# Designing a nanobody against a bacterial GNAT family N-acetyltransferase

The target, a bacterial GNAT family N-acetyltransferase: MKQYRIDELRPKDHEEIKAYFEERFGSSQMEGVYWIPLDPDLLDEVQAAHAECQPFYFAVVLQPTTISFEFLIRTRNRVRCDCIRYANDAQRDSIIHFADSIFETLKILT

The starting nanobody, numbered sequentially rather than by an antibody scheme: QVQLQESGGGLVQAGGSLRLSCAASGSISSNYLMGWYRQAPGKQREFVAISTDTGADYAGSVKGRFTISRDNAKNTVYLQMNSLEPEDTAVYYCNVWQRNVFYWGQGTQVTVSA

Predicted starting complex, target first:
């Protein structure tokens, strides 16, 4: 599974999610894309060893009726590196927990 | 759980420099991110810089002018701000990111006059 995706967002849900992300992660250069820092306690062995690549992030893609939490772990400091890889089980569970906590806070039905 | 105290704000002329400090205390995990955000009057809070133990990332508008650094022994992050411009005027907030939670400081005012 390459992402955690929620469909059927109502316009109010989309507005609240957008406000939530912009307040905490700022406006991005690409509309609807937010870079979320990965919890540094969850770095895998390669990622922990790649000091110059840190910090690591996952992307959230917000569209009018959908939101996707991407499981590809990436860095803003490199275009290509073997530290750029899909989330392991612990990282994936943390990303899903992050997503679900937002939906709970904003009272979004999923 | 996490307490943050910013210092080092003030009034400075354009082209000048300031160094902000932020000390974290409380329930701090063995690995965490510290960073700086800022909010100008009437604007949304925006990302400035973030530091890991060994790495850093910056907003495009401050890259090359601002440098983030950490003193891990003191759980303290610094923001060296050079070549300041009036557009840098804002309240600067320190934050800690750990276990998917942001912890925020109360902010320190930076004012850059022409």
């Amino acid at each position: 599974m390459k992402q955690y995706r929620i469909d059927e967002l109502r316009p109010k849900d989309h507005e609240e999610i957008k406000a939530y992300f912009e307040e905490r992660f700022g406006s991005s250069q690409m509309e609807g894309v937010y870079w979320i820092p990965l919890d540094p306690d969850l770095l895998d062995e390669v990622q922990a060893a790649h000091a110059e690549c840190q910090p690591f992030y996952f992307a959230v893609v917000l569209q009018p009726t959908t939101i996707s939490f991407e499981f590809l772990i990436r860095t803003r400091n490199r275009v290509r590196c073997d530290c750029i890889r899909y989330a392991n089980d612990a990282q994936r569970d943390s990303i899903i927990h992050f997503a679900d906590s937002i939906f709970e806070t904003l009272k979004i039905l999923t | 759980q996490v307490q943050l105290q910013e210092s080092g704000g003030g009034l400075v002329q354009a082209g000048g420099s300031l160094r902000l400090s932020c000390a974290a205390s409380g329930s701090i995990s063995s690995n965490y991110l510290m960073g700086w955000y800022r909010q100008a009057p009437g604007k949304q809070r925006e990302f400035v810089a973030i530091s890991t133990d060994t790495g850093a990332d910056y907003a495009g508008s401050v890259k090359g002018r601002f440098t983030i650094s950490r003193d891990n022994a003191k759980n303290t992050v610094y923001l060296q701000m050079n070549s300041l411009e009036p557009e840098d005027t804002a309240v600067y907030y320190c934050n800690v990111w750990q276990r998917n939670v942001f912890y925020w400081g109360q902010g320190t005012q930076v004012t850059v006059s022409a």

Every structure and binding outcome here is a computed prediction, and none has been measured.

## CDR1 and the CDR2 turn

The binder's Leu33, in CDR1, rests on the target's Pro37 and Pro40. After p.Leu33Met, does the nanobody bind more or less avidly? Apparently neither: predicted binding is about the same, and leucine stays. Methionine keeps both prolines and also reaches the target's Pro55, so one flexible, greasy chain seems to substitute for another.

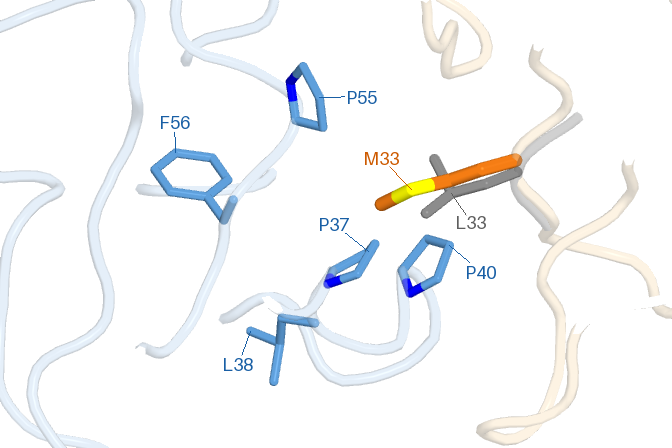
Close-up of p.Leu33Met by the target's Pro37, Pro40 and Pro55, with the old side chain gray, the new one orange and target residues blue. These views use one predicted model apiece and draw its polar contacts as dashes; the text counts only contacts that most of the models share.

In CDR2, Gly55 only grazes the target's Ala51 and Gln54. Would p.Gly55Asp hurt binding? Yes, predicted binding suffers badly, and no reliable pose emerges. Glycine permits backbone angles that other residues resist, and this turn may need them.

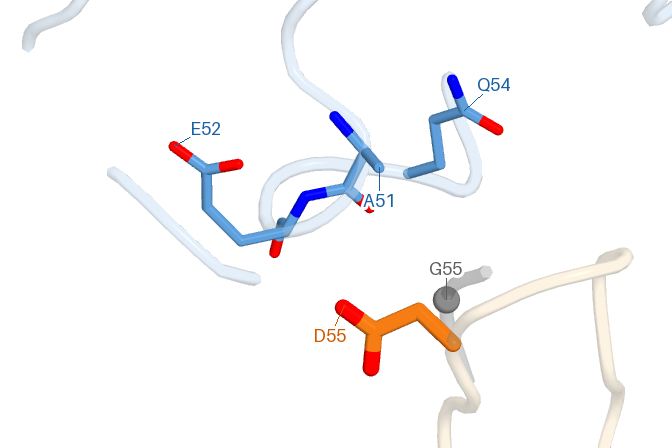
Close-up of p.Gly55Asp by the target's Ala51, Glu52 and Gln54.

What happens to affinity when p.Leu33Val + p.Gly55Ser alters both the proline contact and that glycine? Predicted affinity falls steeply, again without a trustworthy pose. Valine may be too short, or serine may strain the turn; this round cannot separate the two.

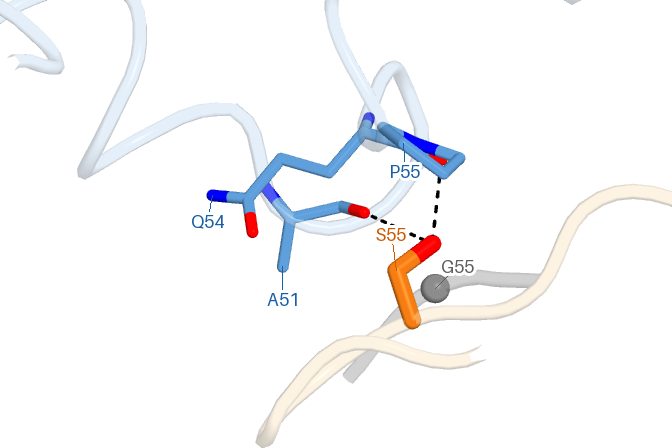
Close-up of p.Gly55Ser by the target's Ala51, Gln54 and Pro55.

The binder's Thr54 leans against Ala51, in a target helix. How does p.Thr54Val fare against the starting design? It fares better in the prediction and becomes the best design so far. Valine keeps the contact and much the same shape, but trades a hydroxyl for a methyl, which probably suits the nonpolar alanine.

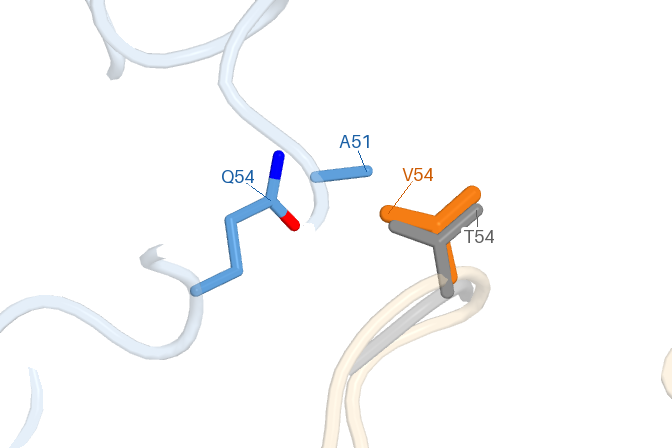
Close-up of p.Thr54Val by the target's Ala51 and Gln54.

## The end of CDR2 and the CDR3 contacts

The binder's Asp57 lies against the target's Pro55 and Arg76, forming a salt bridge with that arginine and a hydrogen bond with the target's Tyr57. Does p.Asp57Thr make a better binder? No, a far worse one is predicted. Threonine still touches Arg76 but makes neither polar bond, and the binder's Thr52 stops pressing on the target's Gln54. The carboxylate appears to anchor this loop.

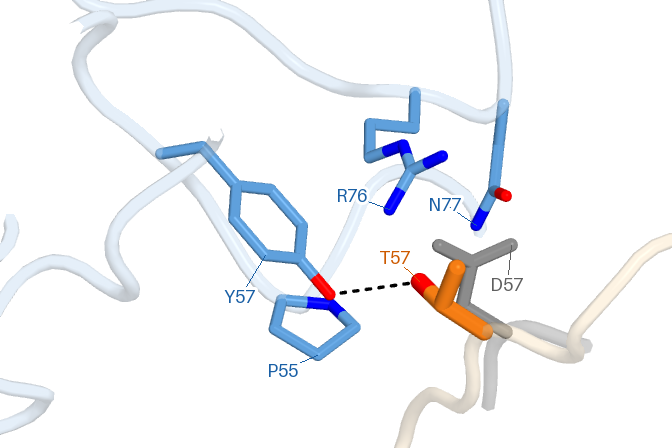
Close-up of p.Asp57Thr by the target's Pro55, Tyr57 and Arg76.

Asp53 in CDR2 skims the target's Gln54, while Phe102 in CDR3 covers its Arg24 and Phe25. Is binding lost with p.Asp53Arg + p.Phe102Leu? No, the prediction shows a gain, and both substitutions are carried forward. Arg53 finds no lasting partner, Leu102 touches only Arg24, and the binder's Ile50 now meets the target's Pro37. These contacts do not readily explain the gain, and neither substitution can take sole credit.

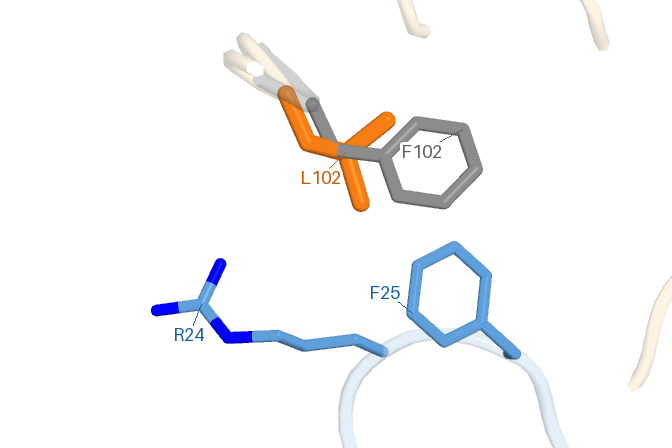
Close-up of p.Phe102Leu by the target's Arg24 and Phe25.

Ser29 in CDR1 brushes the target's Asp41, and Leu102 now sits on its Arg24. After p.Ser29Lys + p.Leu102Phe, is binding more or less avid? Less avid, the model suggests. Lys29 makes no stable contact despite the nearby acid, while Phe102 regains the target's Phe25. This fits a preference for leucine at 102, though the lysine could equally be responsible.

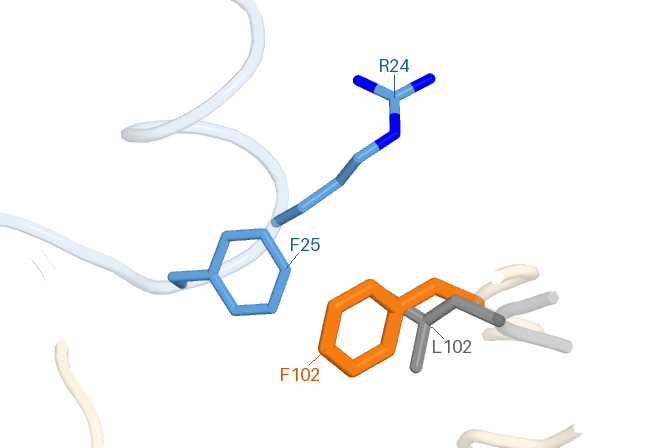
Close-up of p.Leu102Phe by the target's Arg24 and Phe25.

## The target's prolines

Leu33 spans the target's Pro37 and Pro40, and the binder's Ala56 uses its backbone to hydrogen-bond with the target's Gln54 and Asn77. Would p.Leu33Asn + p.Ala56Pro harm binding? Yes, severely, by prediction: the complex has no dependable pose. Asparagine puts a polar amide against nonpolar rings, and proline removes a backbone NH. Either could be costly.

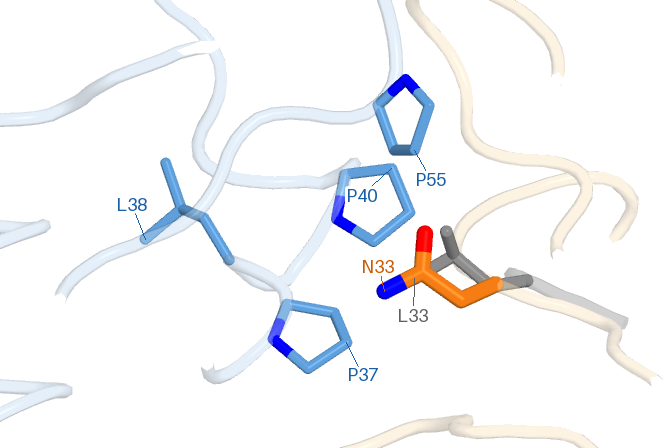
Close-up of p.Leu33Asn, laid onto the earlier design's pose, by the target's Pro37, Pro40 and Pro55.

Asn100 in CDR3 hydrogen-bonds to the side chain and backbone of the target's Ser94 and touches its Phe98. What happens to affinity when p.Leu33Phe + p.Asn100Glu changes it along with the leucine on the prolines? Predicted affinity drops sharply. Phe33 adds the target's Leu38, but Glu100 gives up its old partners for a hydrogen bond to the target's His97. The binder's Trp97 also loses its bond to the target's Pro37 backbone. Glutamate cannot donate hydrogen bonds as asparagine does, and the ring may crowd its neighbors.

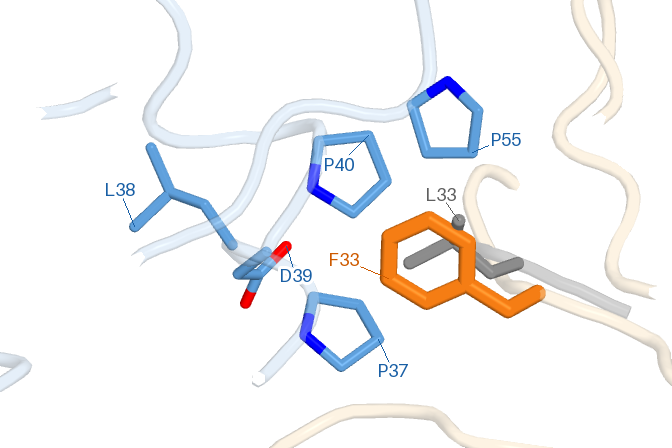
Close-up of p.Leu33Phe by the target's Pro37, Leu38 and Pro40.

The binder's Tyr58 makes only glancing contact with the target's Arg76. How does p.Leu33Phe + p.Tyr58Gln, again replacing the leucine on the prolines, compare with the best design so far? It fares far worse in the model. Gln58 is similarly peripheral, and Phe33 touches the target's Pro37, Leu38, Pro40 and Pro55, yet Ala56 loses its backbone bond to the target's Gln54. Both Phe33 variants break a hydrogen bond elsewhere, suggesting that the ring is too bulky, although it is never tested alone.

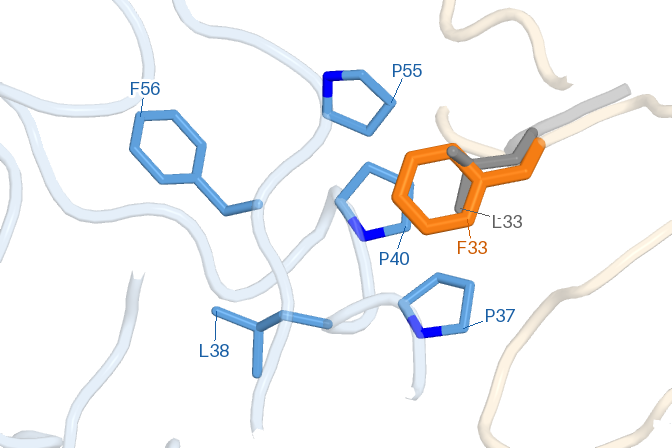
Close-up of p.Leu33Phe by the target's Pro37, Leu38, Pro40 and Pro55.

## CDR2 along the target's Gln54 and Pro55

The binder's Thr52 hydrogen-bonds to the target's Gln54 and nestles against it and Pro55. Does p.Thr52Leu improve the binder? No, it is predicted to be much worse. Leucine touches the target's Pro40 and Gln54 but has no hydroxyl to offer. The binder's Asn31 and Ile50 lose packing, and Ala56 loses its bond to Gln54, as though the larger side chain wedges the surfaces apart.

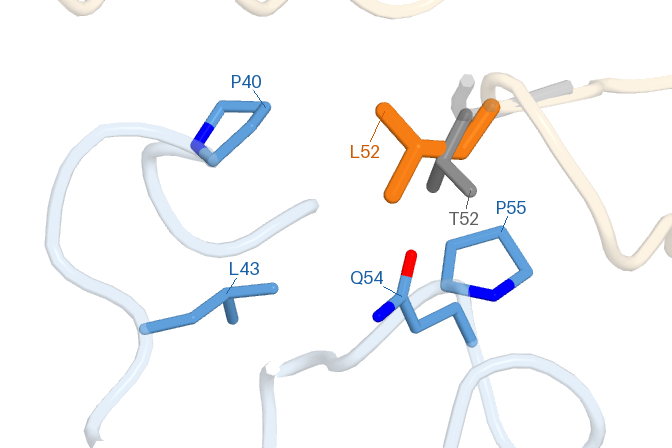
Close-up of p.Thr52Leu by the target's Pro40, Gln54 and Pro55.

Gly55 still sits lightly beside the target's Ala51 and Gln54. Is binding lost with p.Gly55Tyr? Yes, predicted binding declines. The ring reaches the target's Ala51 and Glu52, but Val54 leaves Ala51, and both Thr52 and Ala56 lose hydrogen bonds to Gln54. Since tyrosine costs less than the smaller aspartate did earlier, the shape of the turn probably matters more than size alone.

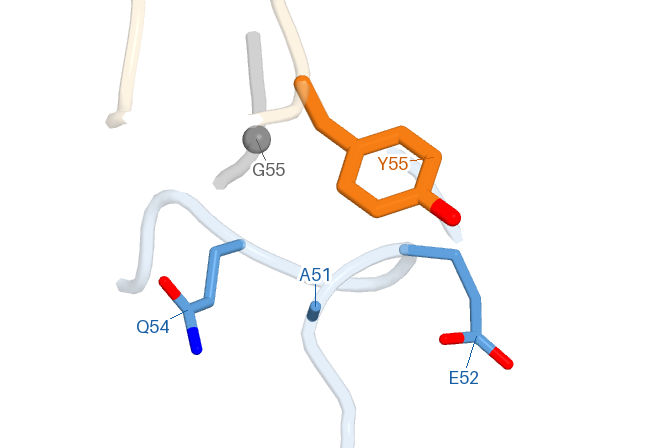
Close-up of p.Gly55Tyr by the target's Ala51, Glu52 and Gln54.

Ala56 holds the target's Gln54 and Asn77 through its backbone, and Asp57 bonds with the target's Tyr57 and Arg76. After p.Ala56Phe + p.Asp57Leu, is binding more or less avid? Less avid, according to the prediction. Phe56 preserves both backbone bonds, while Leu57 lies against the target's Pro55, Tyr57 and Arg76 with no salt bridge or hydrogen bond. The missing carboxylate is the likelier cause, though the pairing leaves that open.

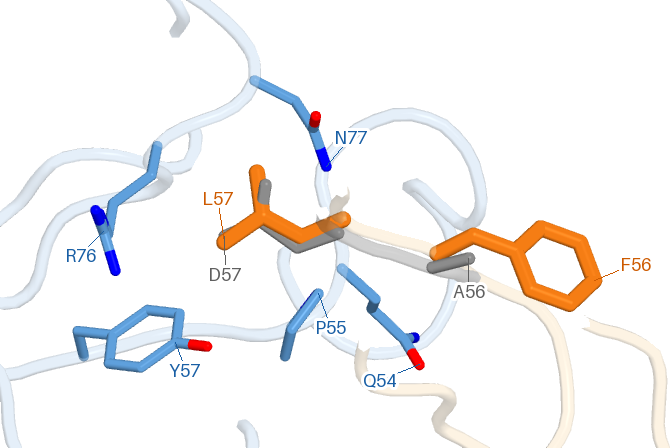
Close-up of p.Ala56Phe + p.Asp57Leu by the target's Gln54, Pro55, Tyr57, Arg76 and Asn77.

The binder's Ile50 touches the target's Pro37, and Thr52 bonds to its Gln54 while resting on Pro55. Does p.Ile50Leu + p.Thr52Ser hurt binding? No, it is predicted to help, and this becomes the best design so far. Leu50 reaches the target's Pro37, Pro55 and Tyr57, while Ser52 keeps the Gln54 bond but leaves Pro55. Leu33 also gains the target's Pro55, and Asp57 settles against its Tyr57. The smaller serine may make room for leucine, but their contributions are not separated.

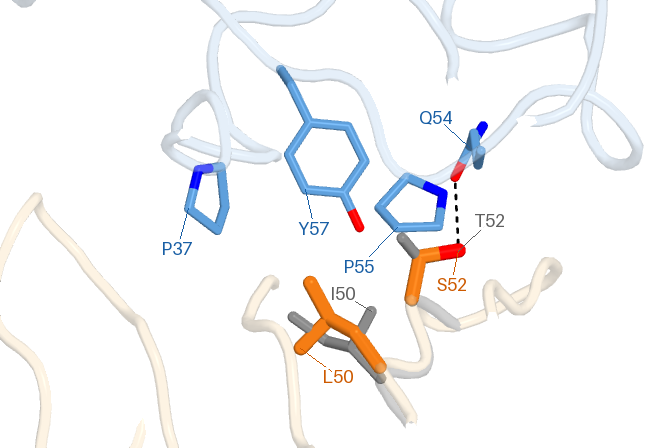
Close-up of p.Ile50Leu + p.Thr52Ser by the target's Pro37, Gln54, Pro55 and Tyr57.

With Leu50 now bridging the target's Pro37, Pro55 and Tyr57, what happens to affinity on introducing p.Leu50Pro? Predicted affinity plunges, and no convincing pose remains. Proline lacks leucine's reach and probably distorts the strand leading into CDR2.

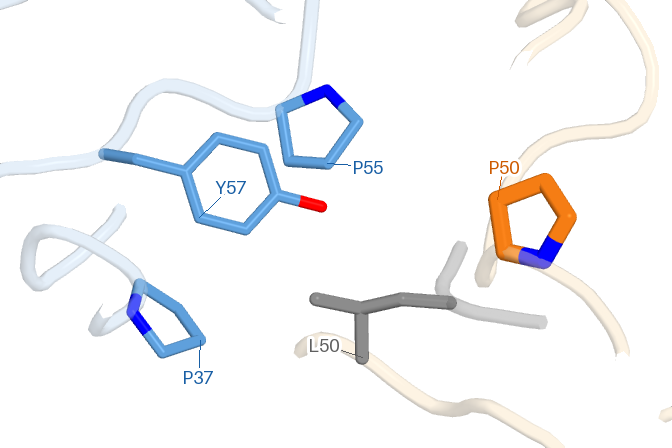
Close-up of p.Leu50Pro by the target's Pro37, Pro55 and Tyr57.

## The target's arginines and the binder's Trp97

The binder's Asp57 pairs with the target's Arg76 and Tyr57, and Leu102 rests on its Arg24. How does p.Asp57Tyr + p.Leu102Lys fare? Far worse, in a prediction that also docks the nanobody differently. The new tyrosine meets the target's Met1 and Tyr4, and Lys102 forms a salt bridge with its Asp93. Removing the acid while placing a positive charge beside Arg24 plausibly disfavors the original pose.

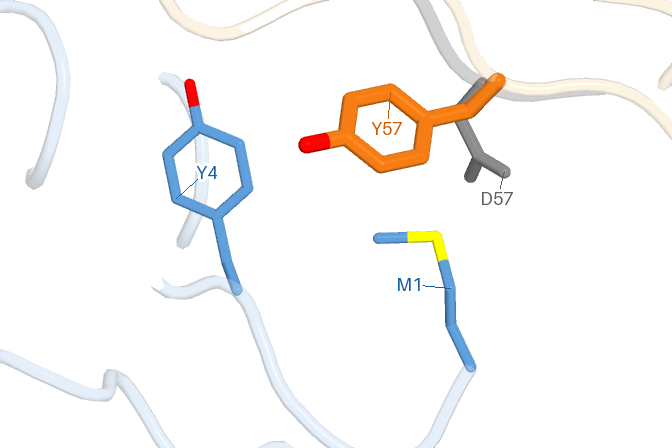
Close-up of p.Asp57Tyr by the target's Met1 and Tyr4, with the earlier binder overlaid on the variant's pose.

Trp97 in CDR3 contacts the target's Phe25, Ile36, Pro37 and Phe98 and hydrogen-bonds to the Pro37 backbone, while Leu33 covers Pro37, Pro40 and Pro55. Does p.Leu33Met + p.Trp97Phe make a better binder? No, the model predicts a worse one. Met33 drops Pro55, and Phe97 touches only Pro37, lacking the indole NH for the hydrogen bond. Methionine alone was about neutral in the starting design, so the loss of tryptophan is the likelier cause.

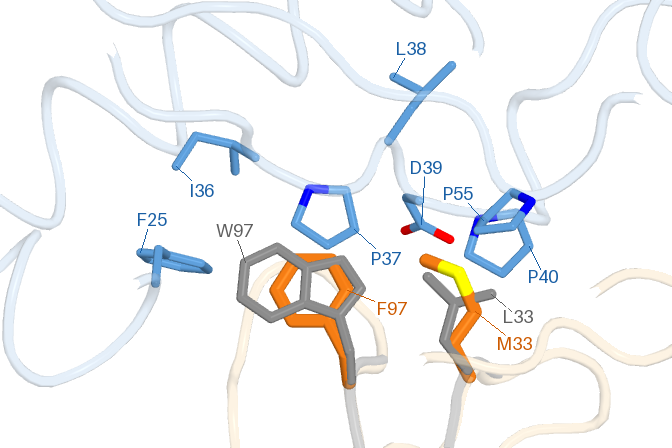
Close-up of p.Leu33Met + p.Trp97Phe by the target's Phe25, Ile36, Pro37, Pro40 and Pro55.

## The whole interface

The best design overall carries p.Ile50Leu + p.Thr52Ser + p.Asp53Arg + p.Thr54Val + p.Phe102Leu. It is predicted to bind far better than the start, with a confidently modelled interface.

Its sequence: QVQLQESGGGLVQAGGSLRLSCAASGSISSNYLMGWYRQAPGKQREFVALSSRVGADYAGSVKGRFTISRDNAKNTVYLQMNSLEPEDTAVYYCNVWQRNVLYWGQGTQVTVSA

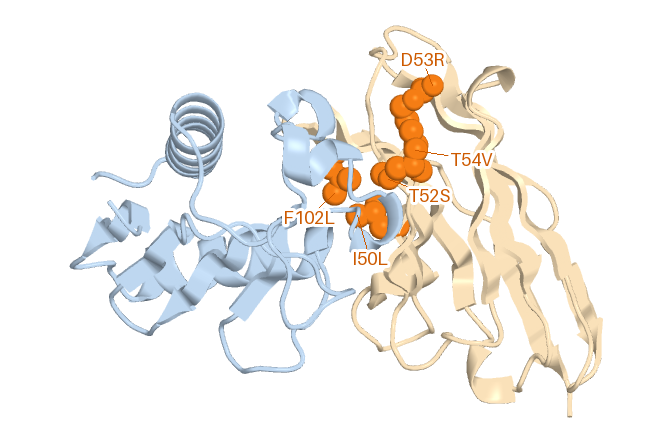
The final complex, with the target pale blue, the binder pale orange and side chains that differ from the start as orange spheres.

So what does this target want? The predictions favor medium-sized aliphatic side chains, Leu33 and Leu50, over its prolines, and a large indole, Trp97, against its Phe25, Ile36, Pro37 and Phe98. Nonpolar Val54 suits the target's Ala51, and Leu102 fits against its Arg24.

Around that core, they favor a small hydroxyl at binder position 52 for the target's Gln54, glycine at 55, an ordinary backbone at 56, and aspartate at 57 for the target's Arg76 and Tyr57. The binder's Asn100 bonds to the target's Ser94. Its Asn31 and framework Gln44, never varied, add bonds to the target's Asp41 and to Glu22 and Ser27, respectively.

The predictions disfavor proline at binder position 50, leucine's bulk at 52, and every tested replacement of Gly55 or Asp57. With less certainty, because these substitutions came in pairs, they disfavor valine, asparagine or phenylalanine at 33, proline at 56, phenylalanine at 97, glutamate at 100 and lysine at 102. Above all, they favor added packing only where the existing hydrogen bonds and salt bridge survive.